# Designing a nanobody against a Halanaerobiaceae peptidase A2 domain-containing protein

The target was a peptidase A2 domain-containing protein from Halanaerobiaceae.

Target sequence: MTFKIQIKDNLPFVQMKVQYKDKEKMLKNVLVDTGSASSILKGELVREIGIKPEPEDILGSVRGVGGSEFVYIKRVDLLSIGDIIVDDFKIDVGEMDYGFDIDAIIGMDFLQKTGAIIDLHNCSISR

Starting nanobody (VHH), numbered sequentially along the chain: QVQLVESGGGLVQPGRSLRLSCAASGYTFGSAWMAWYRQAPGKQRELVASILIGDPPKYADSVKGRFTISRDNGKNTVYLQMNSLKPEDTAVYYCNVGRDSYWGQGTQVTVSS

Co-folded model of the target and the binder:
């Protein structure tokens, strides 16, 4: 089954559901970025479903447009783009204050694990 | 193995300042939570200040406005700036990382005229 990619400022965006424990949220501005090794959620958006730093959490760092950013690492119960689904997924969580409207980045870790196929000509993603 | 080394303690007069440092070594990761505790003679260890990444720092009421906790994630180090020191601040100060995981040896702070 194929799902629509929306092109915004010449970049590919999708919608993605995240589930954590007994709550879920639909993220609407998710950048598909094959140039990123890891995926990252915007921390302020996912706090409403209980994703927040805890004392036992480990910091990571990711390289961004303005330099390195410190993130904390969480394990979410589910990520889905339509029927492209991954369970029990380790993901970075950061402030993501990049100066543009972005809710998450989906990088190579998600794309390789799910076997996603990106069709930029038809603006669609499938598996 | 994670090791915590506190420094910056000493004997000072009331009203003066000290800056404590605690460097964590032995692994490349940082911890989301770093804190300072203190223990005065005959008393239980108490939380003085804590910092959880993404949240504002928290302080015990007795030190608010006088003490400031900060962290350098690149150096895996936590600091405690202690201004306007009082005799009741006299204690051994302990660095803590990961809440229940790692503790330093402690550094003595003595505030006395």
């Amino acid at each position: 089954m194929t799902f629509k990619i929306q092109i915004k400022d010449n970049l590919p965006f999708v919608q993605m559901k995240v589930q954590y424990k007994d709550k879920e949220k639909m993220l609407k501005n998710v950048l598909v970025d094959t140039g990123s090794a890891s995926s990252i959620l915007k921390g302020e958006l996912v706090r409403e479903i209980g994703i927040k730093p805890e004392p036992e959490d480990i910091l990571g760092s990711v390289r961004g447009v303005g330099g390195s950013e410190f993130v904390y690492i969480k394990r979410v119960d589910l990520l889905s783009i339509g029927d492209i689904i991954v369970d029990d997924f380790k993901i970075d969580v950061g402030e993501m204050d990049y100066g543009f409207d972005i809710d998450a980045i989906i990088g190579m870790d998600f794309l390789q694990k799910t076997g996603a196929i990106i069709d930029l000509h038809n603006c669609s993603i499938s598996r | 193995q994670v090791q915590l080394v506190e420094s910056g303690g000493g004997l000072v007069q009331p009203g003066r300042s000290l800056r404590l440092s605690c460097a964590a070594s032995g692994y490349t990761f940082g911890s989301a939570w770093m804190a300072w505790y203190r223990q005065a003679p005959g008393k239980q260890r108490e939380l003085v200040a804590s910092i959880l990444i993404g949240d504002p720092p928290k302080y015990a009421d007795s030190v608010k406005g006088r003490f400031t906790i900060s962290r350098d994630n690149g150096k895996n180090t936590v600091y405690l700036q202690m201004n306007s020191l009082k005799p009741e601040d006299t204690a051994v100060y302990y660095c803590n990382v990961g809440r229940d995981s790692y503790w330093g040896q402690g550094t003595q702070v003595t505030v006395s005229s």

All structures and outcomes below are computational predictions, and none has been measured experimentally.

## The CDR1 and CDR2 loops

F29V, in the binder's CDR1, was disfavored by the calculation relative to the reference, meaning the best design so far (here the starting nanobody). It replaced an aromatic ring with a small branched side chain. Neither version could be placed reliably on the target, so there were no trustworthy contacts to explain the difference.

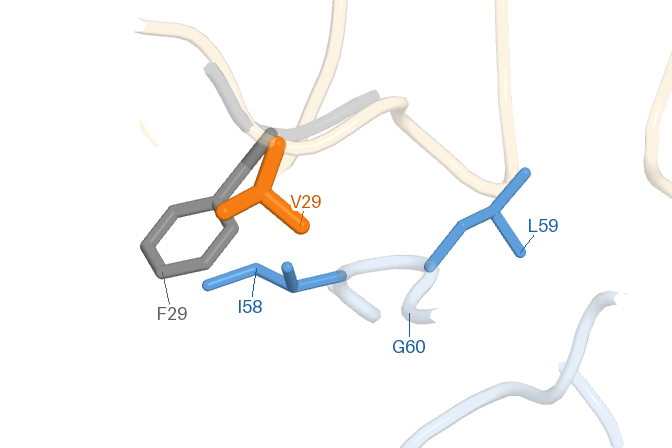
F29V near target I58, L59 and G60, with the old side chain in gray, the new one in orange and target residues in blue. Dashes in these pictures mark polar contacts in a single prediction; the text follows the consensus of the predictions, so the two can differ.

Predicted affinity decreased with L52G in CDR2. Glycine removes a hydrophobic side chain and loosens the backbone. Either change could have mattered, but the binding mode was uncertain before and after.

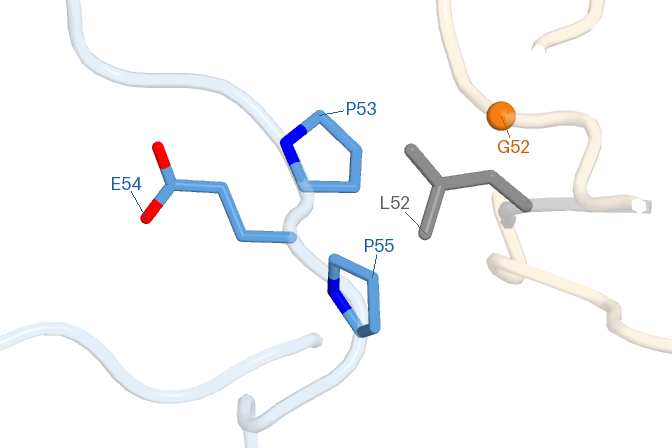
L52G beside target P53, E54 and P55.

The more conservative L52V also underperformed in silico. Valine kept the position hydrophobic with a shorter reach, and the nanobody still had no settled position. Hydrophobicity alone apparently did not make a substitute for this leucine.

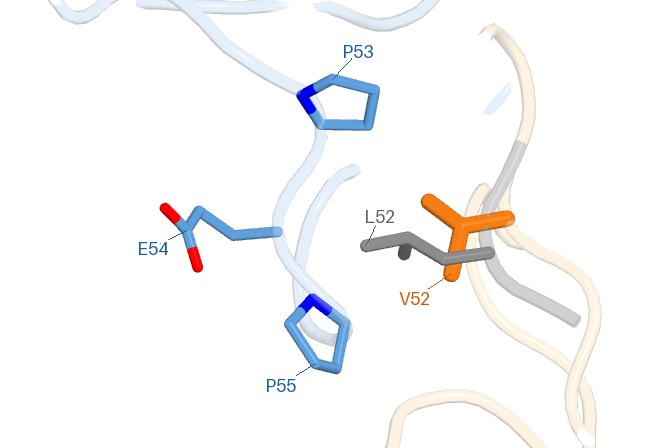
L52V with target P53, E54 and P55.

Back in CDR1, A32D was computed to be unfavorable. It exchanged a methyl group for a short acidic side chain, which is costly to bury without a partner. No dependable complex emerged to show whether that happened.

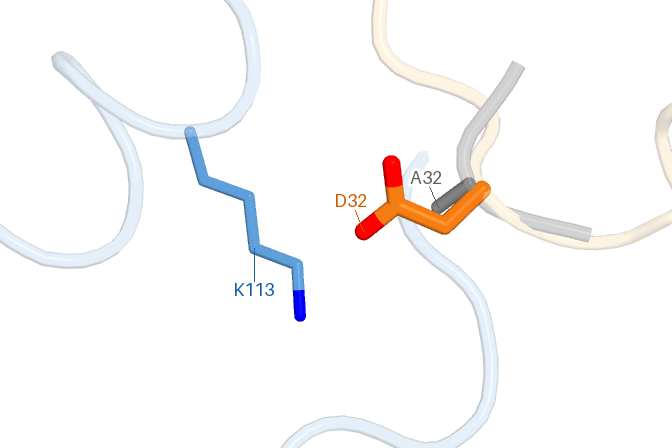
A32D near target K113, with the old binder laid onto the new pose.

One residue earlier, S31E lowered predicted affinity. Glutamate added length and negative charge to a small polar position, but neither form of the nanobody docked convincingly, leaving the cause open.

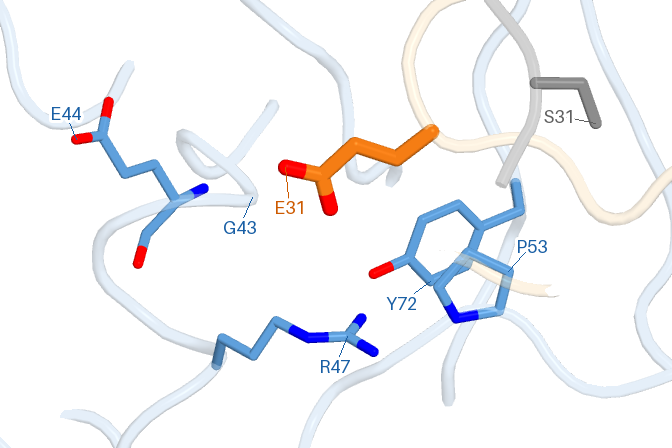
S31E among target G43, E44, R47, P53 and Y72, with the old binder laid onto the new pose.

## CDR3 and the neighboring loops

G98R, in CDR3, left predicted affinity essentially unchanged. Where the reference had no reliable placement, this mutant's arginine grazed target P55, E56, D57 and I58. A positive side chain might seem a natural match for that acidic stretch, but it formed no salt bridge. The mutation was not carried forward.

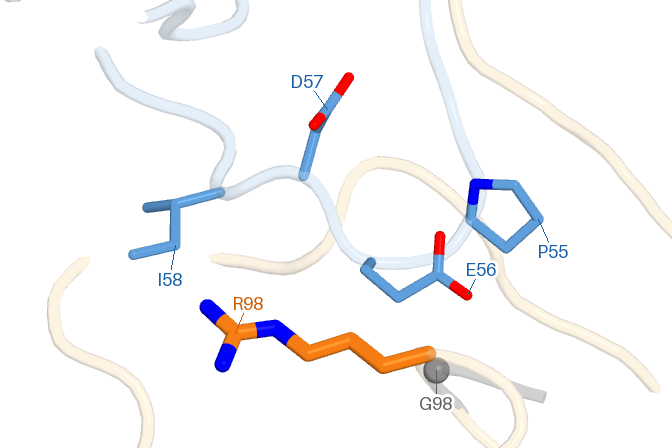
G98R alongside target P55, E56, D57 and I58.

The calculation disfavored G30W in CDR1. Tryptophan offers a large surface for packing, but it needs room and cannot adopt all the backbone shapes open to glycine. With both placements uncertain, the loss could not be traced to either effect.

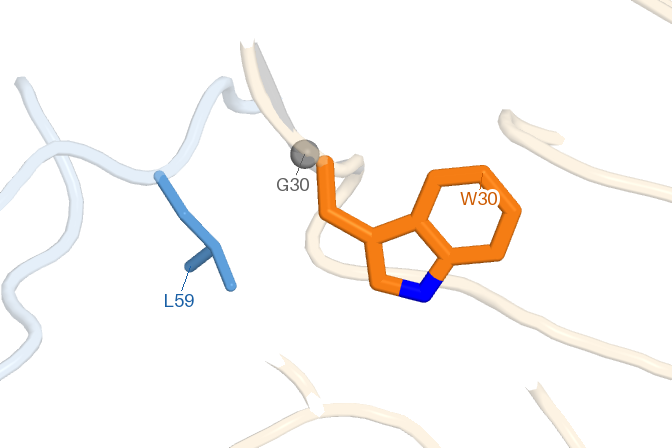
G30W next to target L59.

D55Q underperformed the reference in silico. It removed a negative charge from CDR2 while keeping a polar group. The charge may have been useful, although neither model was firm enough to identify a partner for it.

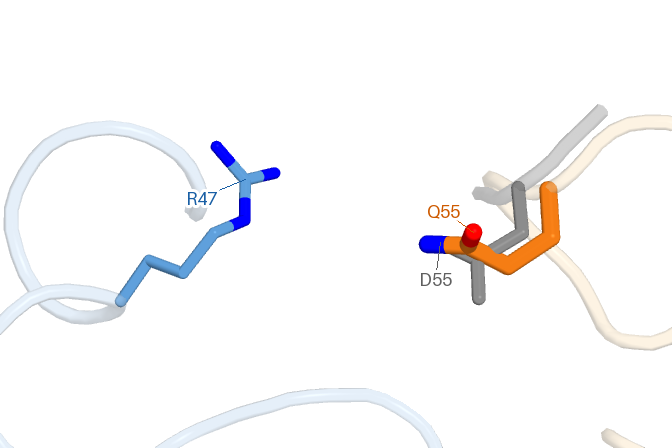
D55Q near target R47.

Predicted affinity also fell with R99V, which traded a long, positive CDR3 side chain for a short hydrophobic one. The binding mode remained unresolved, so lost reach could not be separated from lost charge.

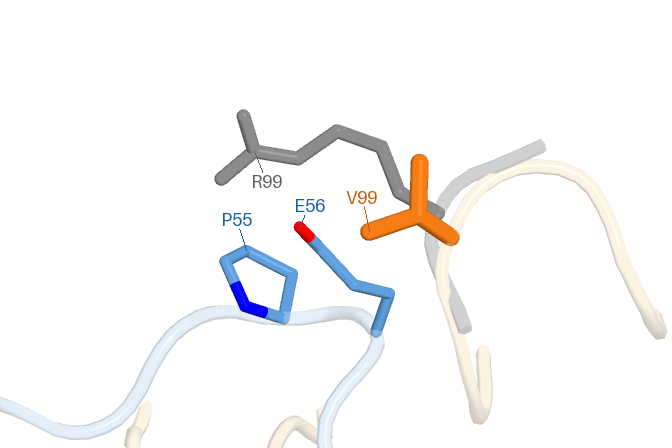
R99V with target P55 and E56.

## Binder positions 52, 32 and 53

L52R was computed to be unfavorable, and it did nothing to settle the nanobody on the target. Glycine, valine and arginine had now all fared worse here, suggesting a preference for leucine's particular size and nonpolar shape.

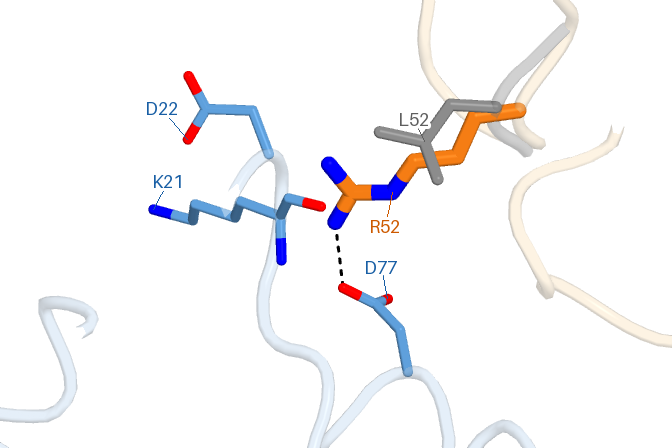
L52R near target K21, D22 and D77, with the old binder laid onto the new pose.

With A32K, predicted affinity went down. There were again no credible contacts to compare, but since lysine and aspartate had both lost to alanine, the sign of the charge was unlikely to be the explanation.

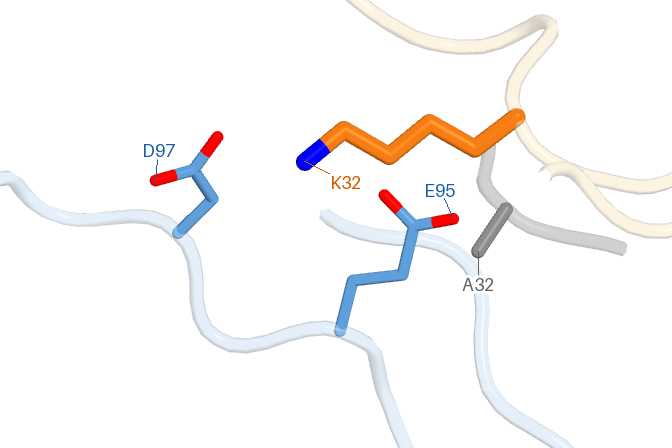
A32K near target E95 and D97, with the old binder laid onto the new pose.

A32L was likewise disfavored by the calculation, with the placement still in doubt. Leucine carries no charge, so the feature it shared with the other replacements at this position was being larger than alanine.

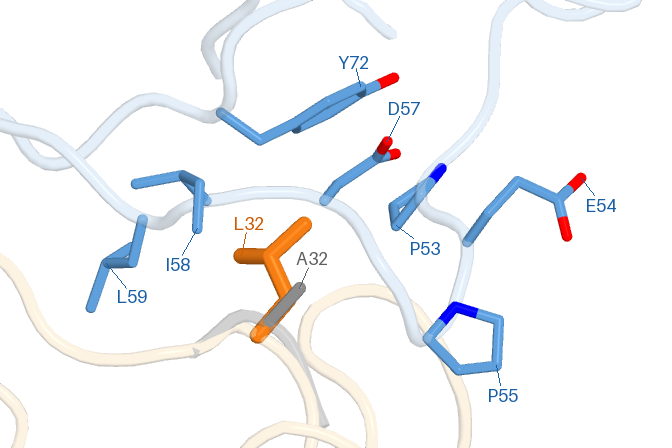
A32L amid target P53, E54, P55, D57, I58, L59 and Y72.

A32R underperformed in silico too, and gave no well-defined complex. Acidic, basic and hydrophobic replacements had all done worse than alanine. The simplest inference was that position 32 had little room, though these uncertain models could not confirm it.

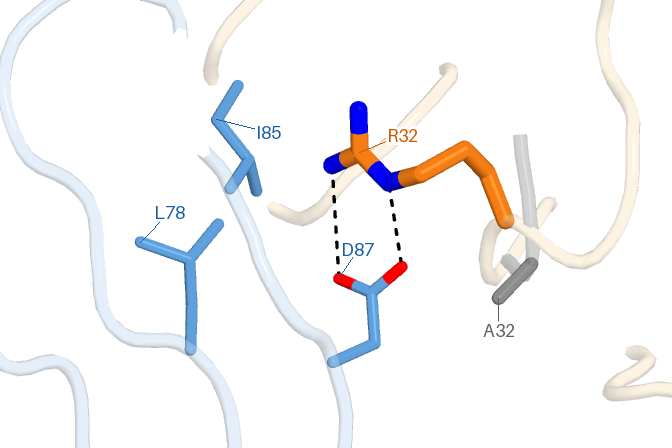
A32R near target L78, I85 and D87, with the old binder laid onto the new pose.

I53F, in CDR2, produced a large increase in predicted affinity. The isoleucine version had lacked a dependable binding mode, whereas the phenylalanine rested against target L59, F70, V71 and Y72. These strand residues form a hydrophobic, partly aromatic patch, and a broad, flat ring probably covered it well enough to anchor the nanobody. This mutant became the reference.

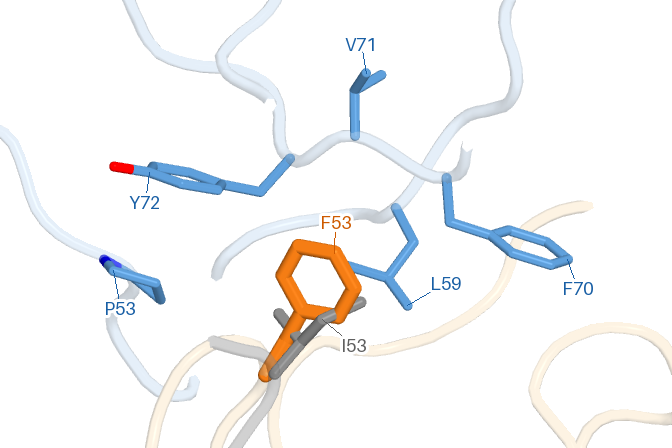
I53F with target P53, L59, F70, V71 and Y72.

## Along the target's P55 to L59 stretch

On the I53F background, G98T was strongly disfavored by the calculation. The binder's G98 had only brushed target P55, yet with threonine the whole complex became uncertain. So light a contact did not explain a loss this large. Arginine had been tolerated here, albeit on the starting sequence, so threonine's branching next to the backbone may have disturbed the shape of CDR3. Glycine stayed.

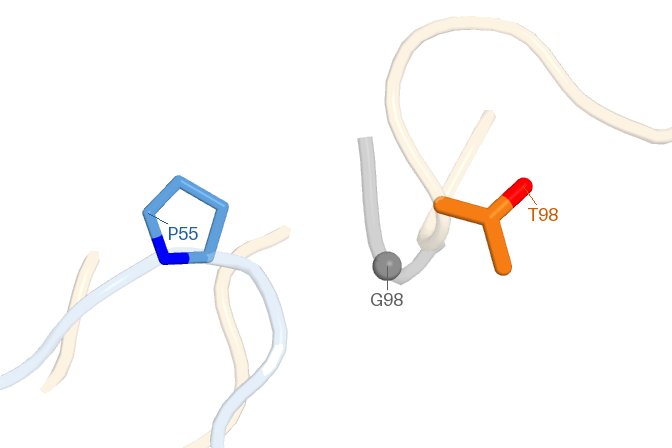
G98T near target P55, with the variant laid onto the earlier design's pose.

S31L outperformed the reference in silico. The serine had made only glancing contact with target P55, D57 and L59, while the leucine sat against target I58. The surrounding interface shifted as well: binder W33 gained a backbone-to-backbone hydrogen bond with target P55, and binder L52 lost its packing against target E54 and P55.

A nonpolar partner for I58 plausibly helped seat CDR1 along the target's backbone, which would also fit the earlier poor result with glutamate at position 31. The new reference carried S31L+I53F.

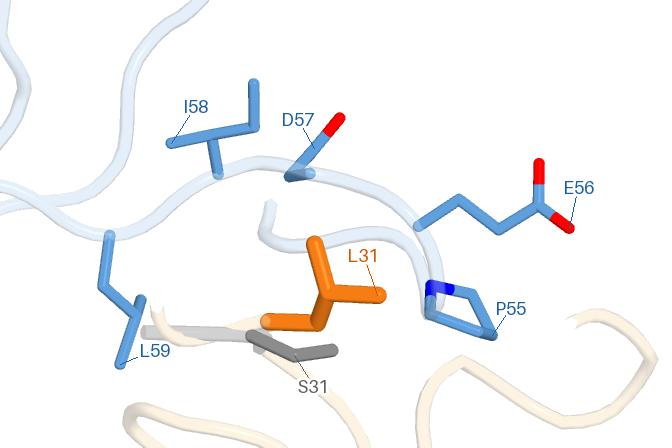
S31L beside target P55, E56, D57, I58 and L59.

Predicted affinity rose again with F29E. Both phenylalanine and glutamate lay against target I58, and no new salt bridge or hydrogen bond appeared, so the contacts did not account for the gain. Glutamate's methylene groups may have kept the contact while its charged tip faced solvent, a combination that the valine tried on the starting sequence could not offer. The reference became F29E+S31L+I53F.

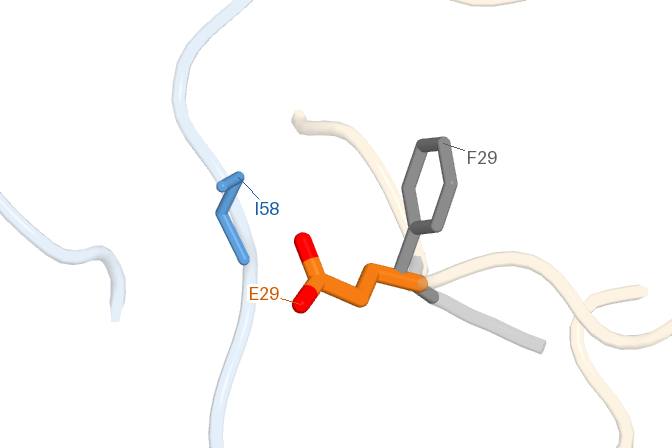
F29E against target I58.

## CDR2 against the target's helix and strands

D55P was computed to be unfavorable. The binder's aspartate had formed a salt bridge with R47, in a target helix, and the proline made no consistent contact with the target. Proline also restricts the backbone, but neutral glutamine had lost ground at this position too, on the starting sequence. Loss of the negative charge was therefore the likeliest shared cause, and aspartate was retained.

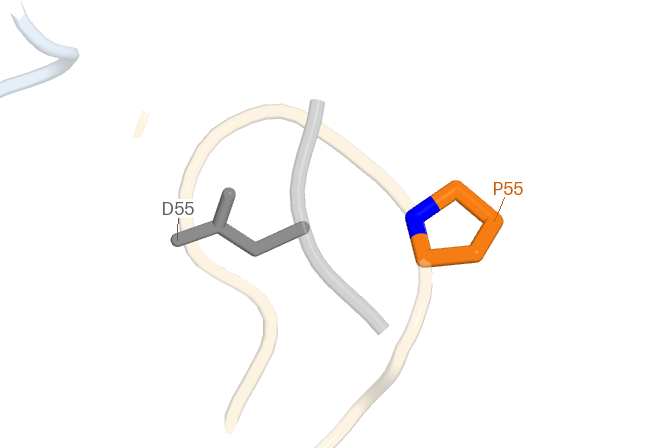
D55P, with the old binder laid onto the new pose and no target residue close enough to be drawn.

F53L decreased predicted affinity. Leucine preserved the contacts with target L59, V71 and Y72 but no longer reached target F70. Together with the weaker showing of the original isoleucine, this suggested that the patch called for the reach and flat face of an aromatic ring. Phenylalanine stayed.

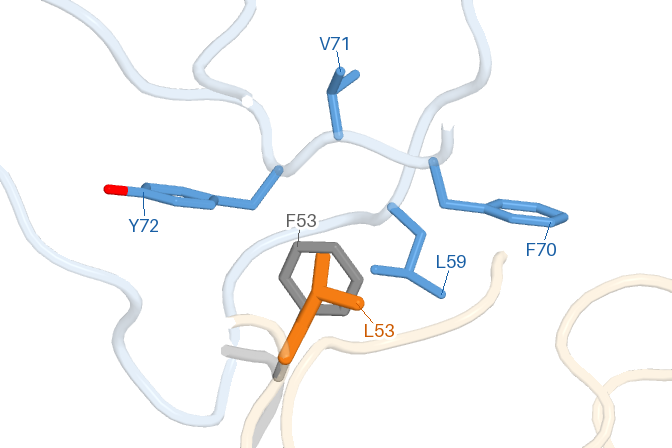
F53L facing target L59, F70, V71 and Y72.

## The assembled interface

The best design overall was F29E+S31L+I53F. It far outperformed the starting nanobody in silico, and its interface was predicted with confidence.

Final sequence: QVQLVESGGGLVQPGRSLRLSCAASGYTEGLAWMAWYRQAPGKQRELVASILFGDPPKYADSVKGRFTISRDNGKNTVYLQMNSLKPEDTAVYYCNVGRDSYWGQGTQVTVSS

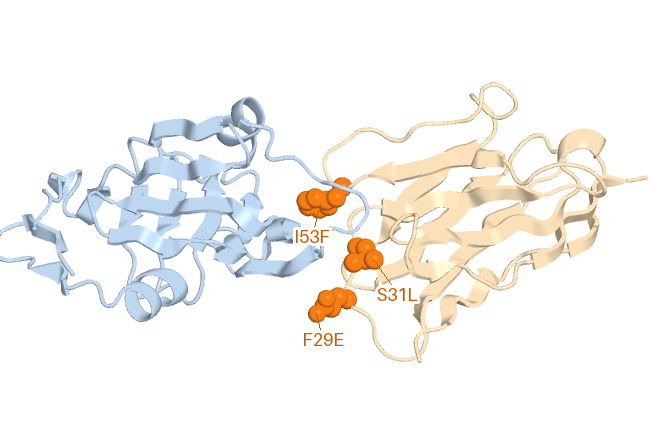
The whole final complex, with the target in pale blue, the binder in pale orange and the side chains that differ from the start as orange spheres.

Above all, the predictions favored an aromatic side chain at binder position 53, covering target L59, F70, V71 and Y72. Around that anchor, framework residue N73 also touched target F70, and binder L52 lay against target P53. Leucine was preferred to every alternative tried at position 52, and an acidic residue was favored at binder position 55 to pair with target R47.

The other main element was CDR1 running along the target's backbone. Binder G30, A32 and W33 made backbone-to-backbone hydrogen bonds with target L59, D57 and P55, respectively, and A32 and W33 also nestled against their partners. Such close approach may explain why the calculations preferred small residues at positions 30 and 32, although the replacements there were only tried before the binding mode had settled. Next to target I58, they favored leucine at position 31 and, for less clear reasons, glutamate at position 29.

In CDR3, the models favored keeping R99, which lay against target P55, and gave no reason to replace G98. Binder D100 remained close to target E56, a potentially repulsive pairing that no mutant tested. The changes to avoid, according to the predictions, were bulk at binder positions 30 and 32, threonine at 98, loss of the negative charge at 55, and an aliphatic side chain in place of the ring at 53.